Reading a nanobody's interface with an excisionase

The target is an excisionase from Comamonadaceae, or possibly one domain of it: MEPEWVLASKYQELTGVTPMAIHQRRKEGKWLDGTHCAVIGRRLYVNVKKADEWIKSQISKPRRAF

The starting binder is a nanobody: QVQLVESGGGLVQPGGSLRLSCAASGFPFRSYAMNWYRQVPGQGLEWVTSIYSSGYAYYADSVKGRFTVSRDNPKSTVSLQMNSLKPEDTGVYYCMAVLLDNLENAHWGQGTQVTVSS

Modelled complex:
């Protein structure tokens, strides 16, 4: 069973995504509490699978046809 | 100048294997997440796998257990070992590099063709 939720600090270790980037995504409504992230016991957690799905959805296709 | 050059594609029979390689230059490779995508004619671009700067890898369900991604940070290369290939794996495979903090600067390779057919 792979972990679905990790602390934001662990997510940074895994991916390089900084807490500042996470806060900005939450502020902008791009990451939603309960979906991509959650505050549990005053600690910020990230759903790695949902975060990965969001990142994949944001990446543009190459500008020319393949 | 950023370059990503994929290689290792070809024609194989179902059940066969191929190893793709992506040689990167012109950017701080160690800091980037590296990704493989594929495009099947008549279908959209499909994410296949990612490998983070830390070496942690994640796979699409359709390839999990059959494909293995790896990276060599000193040599600025990423590889995709594809085993137990199926006809549905046919497509053009693209290497992509991105900083996950700032997704606007994704770099894409030109692609390498993989064909799985009897």
């Amino acid at each position: 069973m792979e972990p679905e939720w990790v602390l934001a600090s662990k997510y940074q270790e895994l991916t390089g995504v900084t807490p500042m980037a996470i806060h900005q995504r939450r502020k902008e409504g791009k990451w939603l509490d309960g979906t991509h992230c959650a505050v549990i016991g005053r600690r910020l957690y990230v759903n790695v699978k949902k975060a990965d799905e969001w990142i994949k959805s944001q990446i543009s296709k190459p500008r020319r046809a393949f | 100048q950023v370059q990503l050059v994929e290689s290792g594609g070809g024609l194989v029979q179902p059940g066969g294997s191929l190893r793709l390689s992506c040689a990167a230059s012109g950017f701080p490779f160690r800091s980037y997440a590296m990704n493989w995508y594929r495009q099947v004619p008549g279908q959209g671009l499909e994410w296949v796998t990612s490998i983070y700067s830390s070496g942690y890898a994640y796979y699409a369900d359709s390839v999990k257990g059959r494909f293995t991604v790896s990276r060599d940070n000193p040599k600025s290369t990423v590889s995709l070992q594809m085993n137990s290939l199926k006809p549905e794996d046919t497509g053009v495979y693209y290497c992509m590099a991105v900083l996950l903090d700032n997704l606007e600067n994704a770099h894409w390779g030109q692609g390498t063709q993989v064909t799985v057919s009897s």

The site of interest includes helical target residues such as Leu14, Ala21, Arg25, Asp52, Ile55 and Ile59, along with loops at Gly16 to Thr18 and Pro62 to Phe66. Every structure and binding effect described here is a prediction from computation, never a measurement.

Each round mutates the best design so far and is compared with it. Numbering runs sequentially along each chain, without an antibody scheme, and CDR1, CDR2 and CDR3 are the nanobody's variable loops. The starting design cannot be placed reliably on the target.

What happens when the nanobody's CDR2 takes glutamate in place of Tyr52, isoleucine in place of Tyr56 and histidine in place of Tyr58? The calculation disfavors the combination. Three large aromatic side chains go at once, but the binding position is uncertain before and after, so no contact explains the loss.

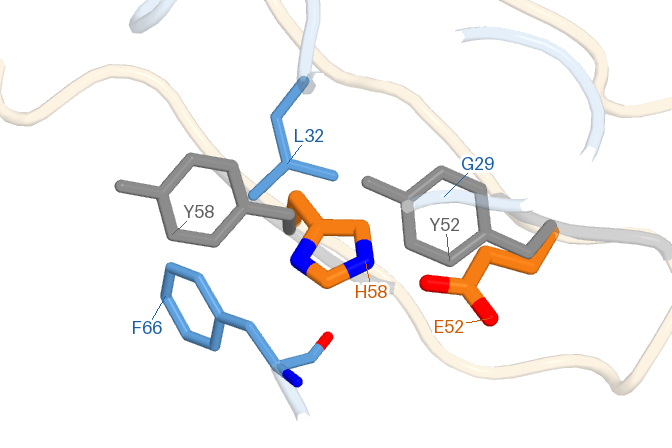
Glu52 and His58 with target Gly29, Leu32 and Phe66, the old binder overlaid on the new pose; in close-ups, old side chains are gray, new ones orange and target residues blue. Each close-up shows one of several predicted models, with close polar atoms joined by dashes; some don't hold up in repeat predictions, and the text doesn't count them.

How about serine in place of Tyr52 and methionine in place of Tyr58, with phenylalanine in place of Leu100 in CDR3? This is predicted to impair binding. CDR2 gives up two rings and CDR3 gains one, without the nanobody finding a dependable position.

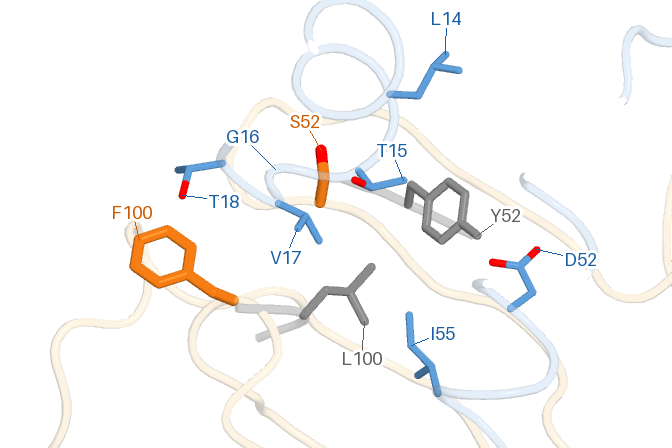
Phe100 and Ser52 with target Leu14 to Thr18, Asp52 and Ile55.

Suppose the nanobody has aspartate in place of Tyr52, lysine in place of Ser53 and leucine in place of Asp101. How does it fare? It is disfavored by the calculation. CDR2 gains opposite charges and CDR3 loses a negative one, but the arrangement remains too uncertain to say which matters.

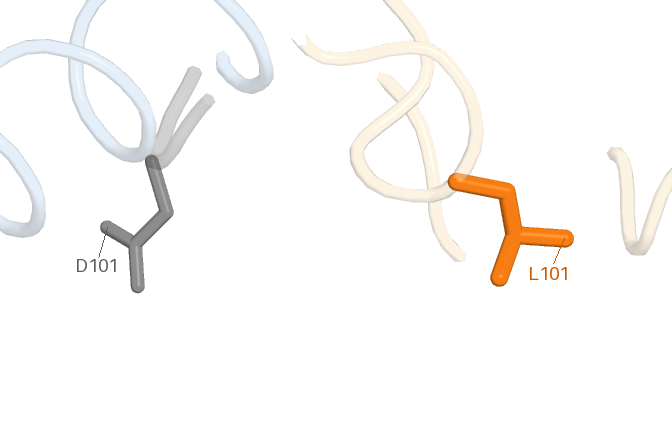
Leucine in place of Asp101, the old binder overlaid on the new pose, with no target residue near enough to draw.

What does leucine in place of Tyr58 do alone? Predicted binding stays about the same. Exchanging this CDR2 ring for a smaller hydrophobic side chain does not settle the nanobody on the target, and the starting design is kept.

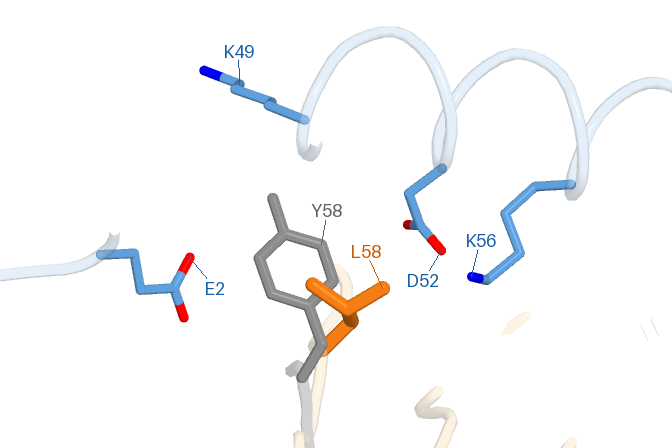
Leucine in place of Tyr58, with target Glu2, Lys49, Asp52 and Lys56.

And histidine in place of Ala106, in CDR3? The calculation is essentially indifferent. Where the alanine had no reliable placement, the histidine rests against target Ile59, yet a plausible contact need not make a better design. The mutation is not retained.

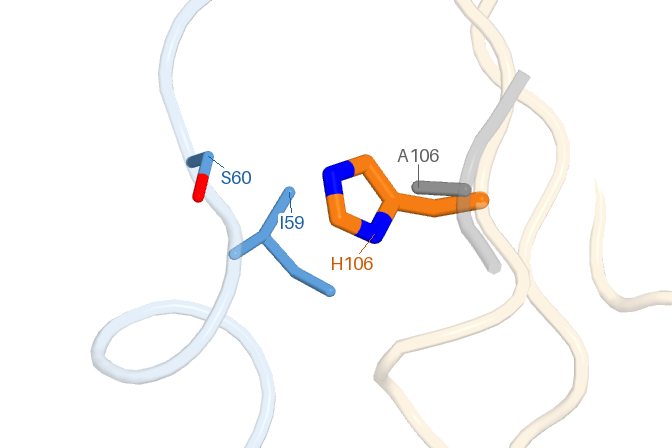
Histidine in place of Ala106, with target Ile59 and Ser60.

What comes of glutamate in place of Tyr52, arginine in place of Tyr58 and methionine in place of Asp101? Binding is predicted to suffer. Charged side chains generally need partners to repay the cost of leaving water, but no trustworthy model shows whether these find any.

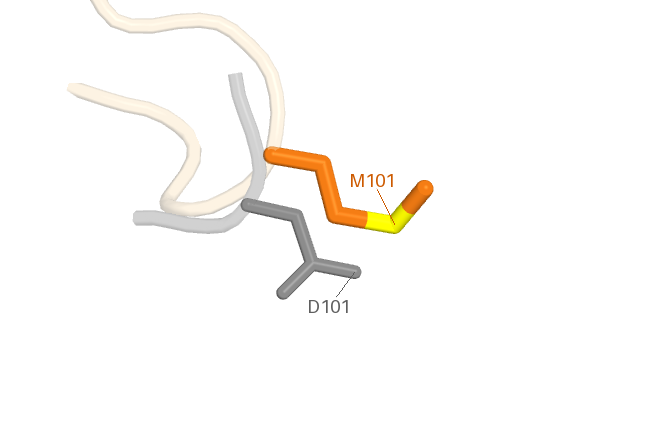
Methionine in place of Asp101, the old binder overlaid on the new pose, with no target residue near enough to draw.

How does the nanobody respond to asparagine in place of Ser53, phenylalanine in place of Leu100 and isoleucine in place of Leu103? The calculation disfavors the trio. Each mutation keeps its residue's polar or hydrophobic character while changing shape, and the placement stays too doubtful to offer an explanation.

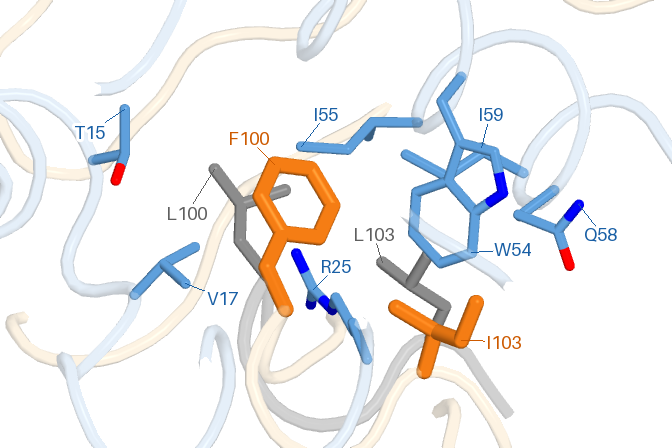
Phe100 and Ile103 with target Val17, Arg25, Trp54, Ile55, Gln58 and Ile59.

What about asparagine in place of Ser53 by itself? It makes little predicted difference, and the binding position is still unresolved. This suggests that the previous loss involved the CDR3 mutations, alone or together with the asparagine.

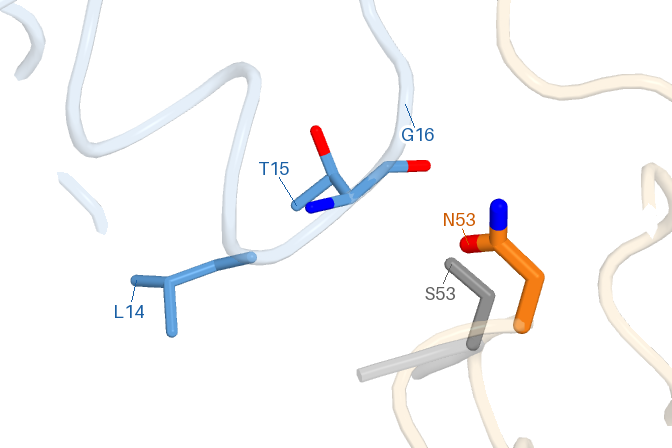
Asparagine in place of Ser53, with target Leu14, Thr15 and Gly16.

What is the effect of proline in place of Tyr52? It is predicted to impair binding, again with no dependable contacts to inspect. Proline removes the aromatic ring and constrains the CDR2 backbone. Every variant lacking Tyr52 has fared worse so far, though only this one isolates the position. The starting design is still the best design so far.

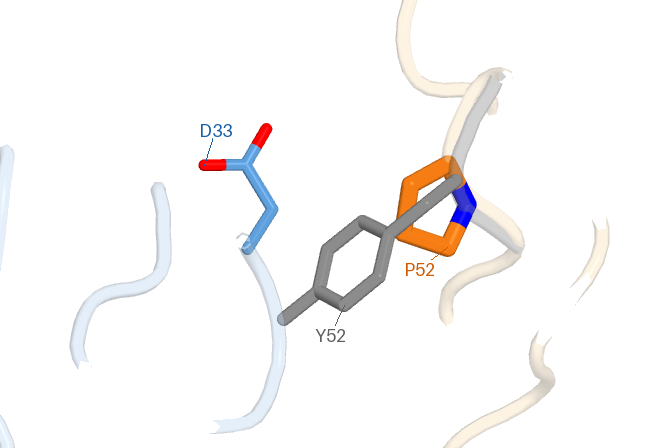
Proline in place of Tyr52, with target Asp33 and the old binder overlaid on the new pose.

What happens with leucine in place of Tyr58, proline in place of Leu100 and tyrosine in place of Asp101? The calculation favors this combination, and all three mutations are carried forward. A defined interface now appears. The nanobody's Leu58 lies against target Asp52, while Pro100 meets target Val17 and hydrogen bonds through its backbone to target Arg25. Tyr101 only grazes target Gly16, Val17 and Arg25.

Proline may steady CDR3 in a useful shape. Since Leu58 alone changed little, the CDR3 mutations probably contribute, but their shares cannot be separated.

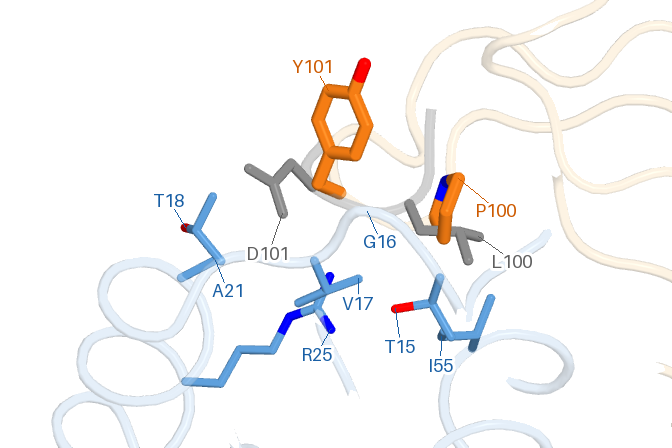
Pro100 and Tyr101 with target Thr15 to Thr18, Ala21, Arg25 and Ile55.

From there, what do glycine in place of Ser53 and asparagine in place of Tyr101 do? They are predicted to improve binding, and both join the best design so far. Ser53 only brushed target Leu14 and Thr15, and glycine makes no lasting contact. Asn101 replaces the tyrosine's glancing contacts with hydrogen bonds to the backbone of target Gly16 and Thr18, and it sits against target Ala21.

A short amide is well suited to exposed backbone groups, which offers a likely reason for the gain. Glycine could also help by letting CDR2 bend, and neither mutation is tested alone.

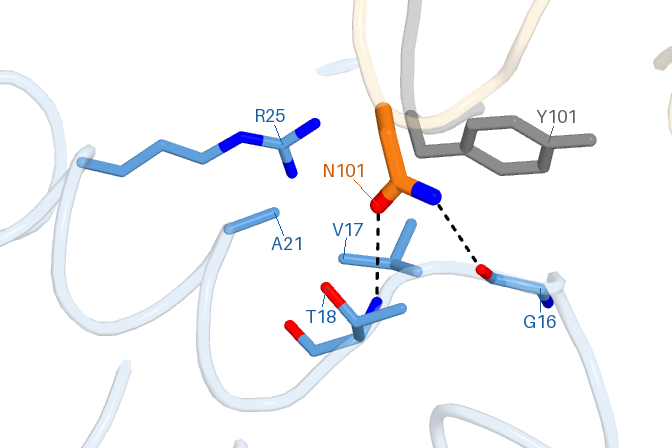
Asparagine in place of Tyr101, with target Gly16, Val17, Thr18, Ala21 and Arg25.

What does tyrosine in place of Ala106 bring? It is strongly disfavored by the calculation. The alanine had no persistent target contact, and with tyrosine the nanobody can no longer be placed reliably. The ring might disturb this arrangement of CDR3, but that is a guess, and histidine was tolerated here in the starting design.

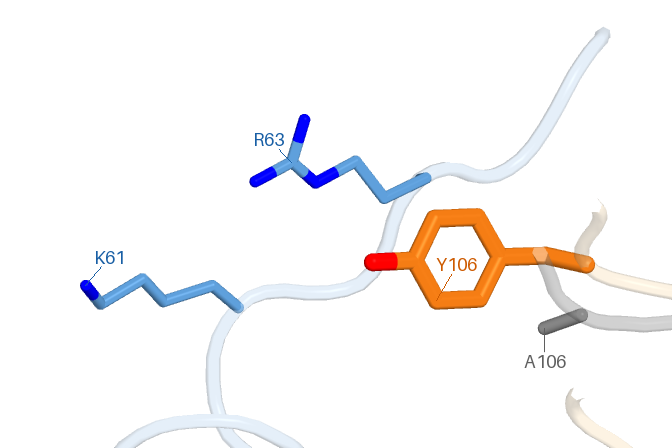
Tyrosine in place of Ala106, overlaid on the earlier design's pose, with target Lys61 and Arg63.

What about methionine in place of Val98, also in CDR3? It is predicted to improve binding greatly and is kept. Valine made no consistent contact with the target, whereas the longer, flexible methionine reaches target Ile59, a natural hydrophobic partner.

The rest of the interface adjusts too. The nanobody's Leu45 gains contact with target Phe66 and its Leu103 with target Ile55, while the backbone of Asn101 hydrogen bonds to target Arg25. Nanobody Tyr37 stops pressing against target Ile59, and Asn101 gives up its bond to target Gly16. The mutation earns the credit, though its benefit probably comes from this wider fit as well as its own contact.

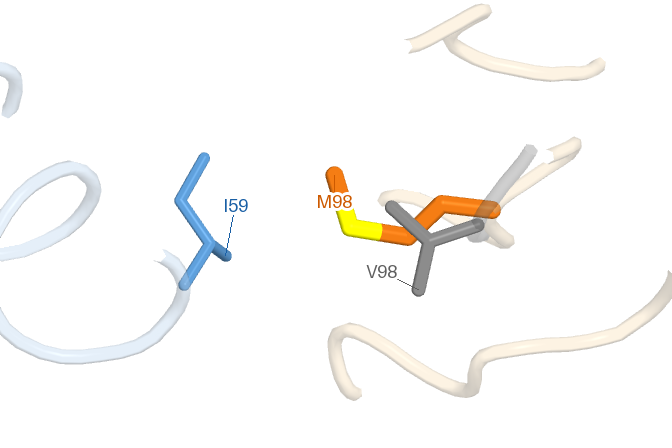
Methionine in place of Val98, with target Ile59.

How does the design fare with phenylalanine in place of Asn35 in CDR1, tryptophan in place of Ser54 and glutamine in place of Leu58? The calculation disfavors it by a wide margin. Phe35 leans on target Ile59, which asparagine only skimmed. Trp54 touches target Leu14, Thr15 and Val48 and hydrogen bonds to target Glu2, but lacks the serine's bond to the Leu14 backbone. Gln58 hydrogen bonds to target Asp52, giving up the leucine's snug fit against target Asp52, Ile55 and Lys56.

The whole nanobody shifts. Its Tyr52 and Tyr56 gain contacts, but framework Tyr37 loses its hold on target Ile59 and Pro62, and framework Trp47 leaves target Ile59. The added bulk may win local contacts at the expense of the overall fit.

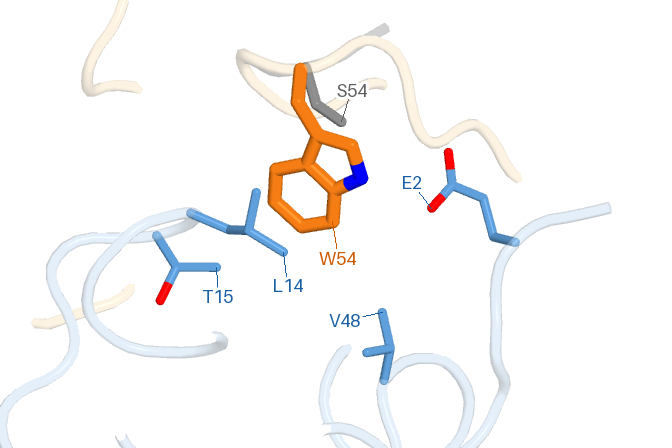
Tryptophan in place of Ser54, with target Glu2, Leu14, Thr15 and Val48 and the old binder overlaid on the new pose.

What follows from asparagine in place of Tyr52 and valine in place of Leu103? Predicted binding is much worse. The tyrosine lay against target Thr15, and the leucine against target Trp54, Ile55 and Gln58. With both side chains smaller, the model finds no dependable position, and either loss could be responsible.

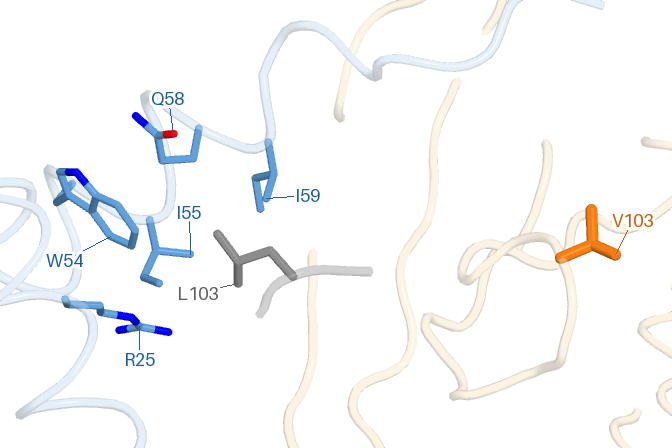
Valine in place of Leu103, overlaid on the earlier design's pose, with target Arg25, Trp54, Ile55, Gln58 and Ile59.

And glutamine in place of Leu103, with nothing else changed? This is predicted to impair binding severely. The leucine's contacts with target Trp54, Ile55 and Gln58 give way to an uncertain placement. Glutamine is similar in size but polar, so this largely nonpolar patch appears to need a hydrophobic partner.

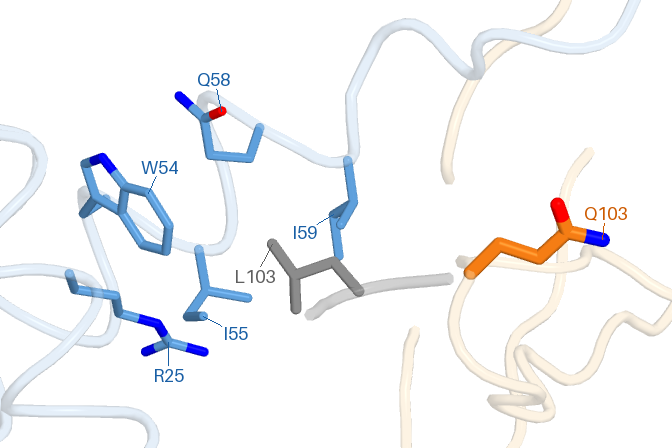
Glutamine in place of Leu103, overlaid on the earlier design's pose, with target Arg25, Trp54, Ile55, Gln58 and Ile59.

What happens when CDR3 takes leucine in place of Pro100, glutamine in place of Asn101 and arginine in place of Glu104? The calculation strongly disfavors the set. Leu100 keeps the backbone bond to target Arg25 and adds contact with target Ile55, which nanobody Leu103 loses. Gln101 still meets target Ala21, but the asparagine's bonds to target Thr18 and Arg25 vanish. Glu104 was in faint contact with target Arg63, while arginine holds on to nothing, and framework Trp108 parts from target Phe66.

A looser loop, an overlong amide and a positive charge near a basic stretch of the target are all plausible causes.

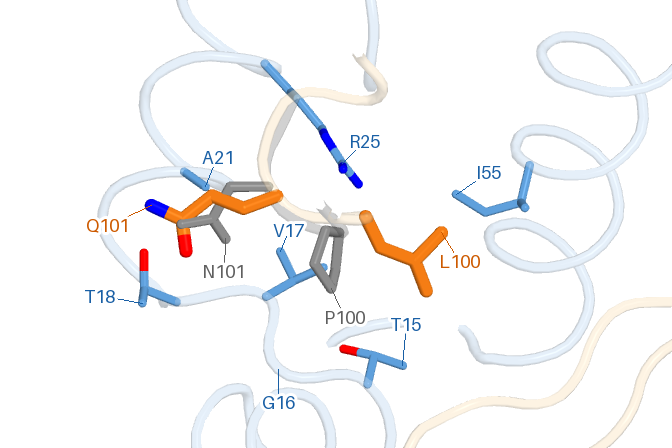
Gln101 and Leu100 with target Thr15 to Thr18, Ala21, Arg25 and Ile55.

What is the result of arginine in place of Ser54, histidine in place of Tyr56 and valine in place of Leu103? A large loss of binding is predicted. His56 preserves the tyrosine's contacts with target Leu14 and Asp52, including the hydrogen bond to the latter. Arg54, however, loses the serine's bond to the target Leu14 backbone and merely brushes target Glu13 and Leu14. Val103 no longer reaches target Trp54 and only grazes target Ile55 and Gln58. Nanobody Asn101 gains a bond to target Thr18 but loses the one to Arg25.

The contacts cast suspicion on positions 54 and 103, without isolating either.

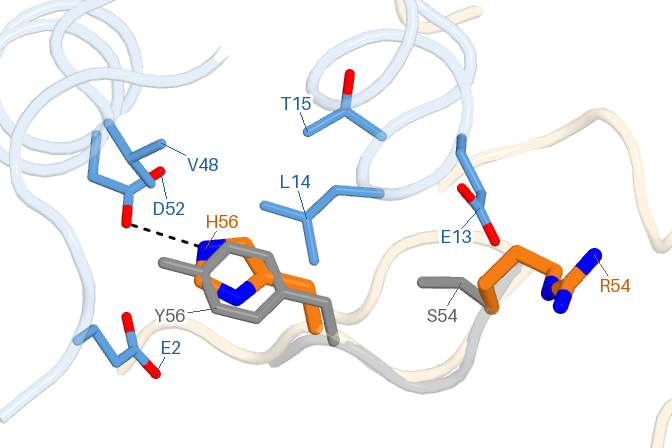
His56 and Arg54 with target Glu2, Glu13, Leu14, Thr15, Val48 and Asp52.

The best design overall carries Gly53, Leu58, Met98, Pro100 and Asn101. The calculation favors it far above the start and models its interface with confidence.

Its sequence is: QVQLVESGGGLVQPGGSLRLSCAASGFPFRSYAMNWYRQVPGQGLEWVTSIYGSGYALYADSVKGRFTVSRDNPKSTVSLQMNSLKPEDTGVYYCMAMLPNNLENAHWGQGTQVTVSS

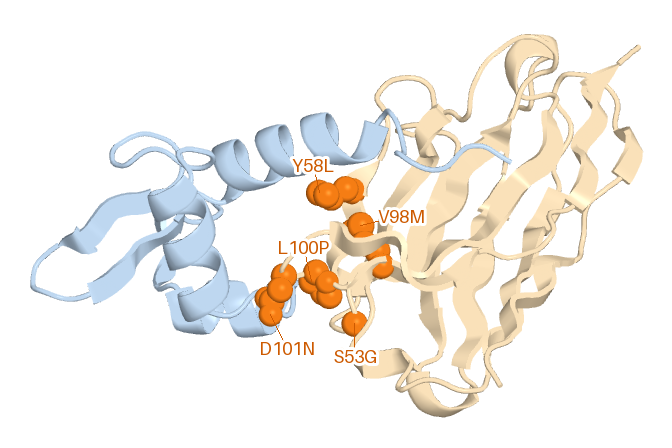
The final complex, with the target pale blue, the binder pale orange and side chains that differ from the start as orange spheres.

What does this target want from a binder? The predictions favor hydrophobic cover for the helix bearing target Trp54, Ile55 and Ile59. The clearest evidence is for a long, flexible side chain such as methionine at nanobody position 98 and for leucine at 103. Leu58 and framework Trp47 extend that cover, while framework Tyr37, Leu45, Tyr94 and Trp108 gather around target Pro62 and Phe66. Tyr37 also hydrogen bonds to the backbone of target Ile59.

Elsewhere the predictions favor short polar side chains that reach the target's backbone, with nanobody Ser54 at target Leu14 and Asn101 at target Thr18. The backbone of Pro100 and Asn101 engages target Arg25. In CDR2, Tyr52 lies against target Thr15, and Tyr56 supplies a ring against target Leu14 and a hydrogen bond to target Asp52. One possible weakness, never tested, is that framework Lys64 sits near the similarly charged target Lys56.

The predictions argue against polar glutamine at nanobody position 103, tyrosine at 106 and proline at 52. Less certainly, because these changes come only in combinations, they also discourage shortening Leu103, enlarging Ser54 or Asn101, and other replacements of Tyr52.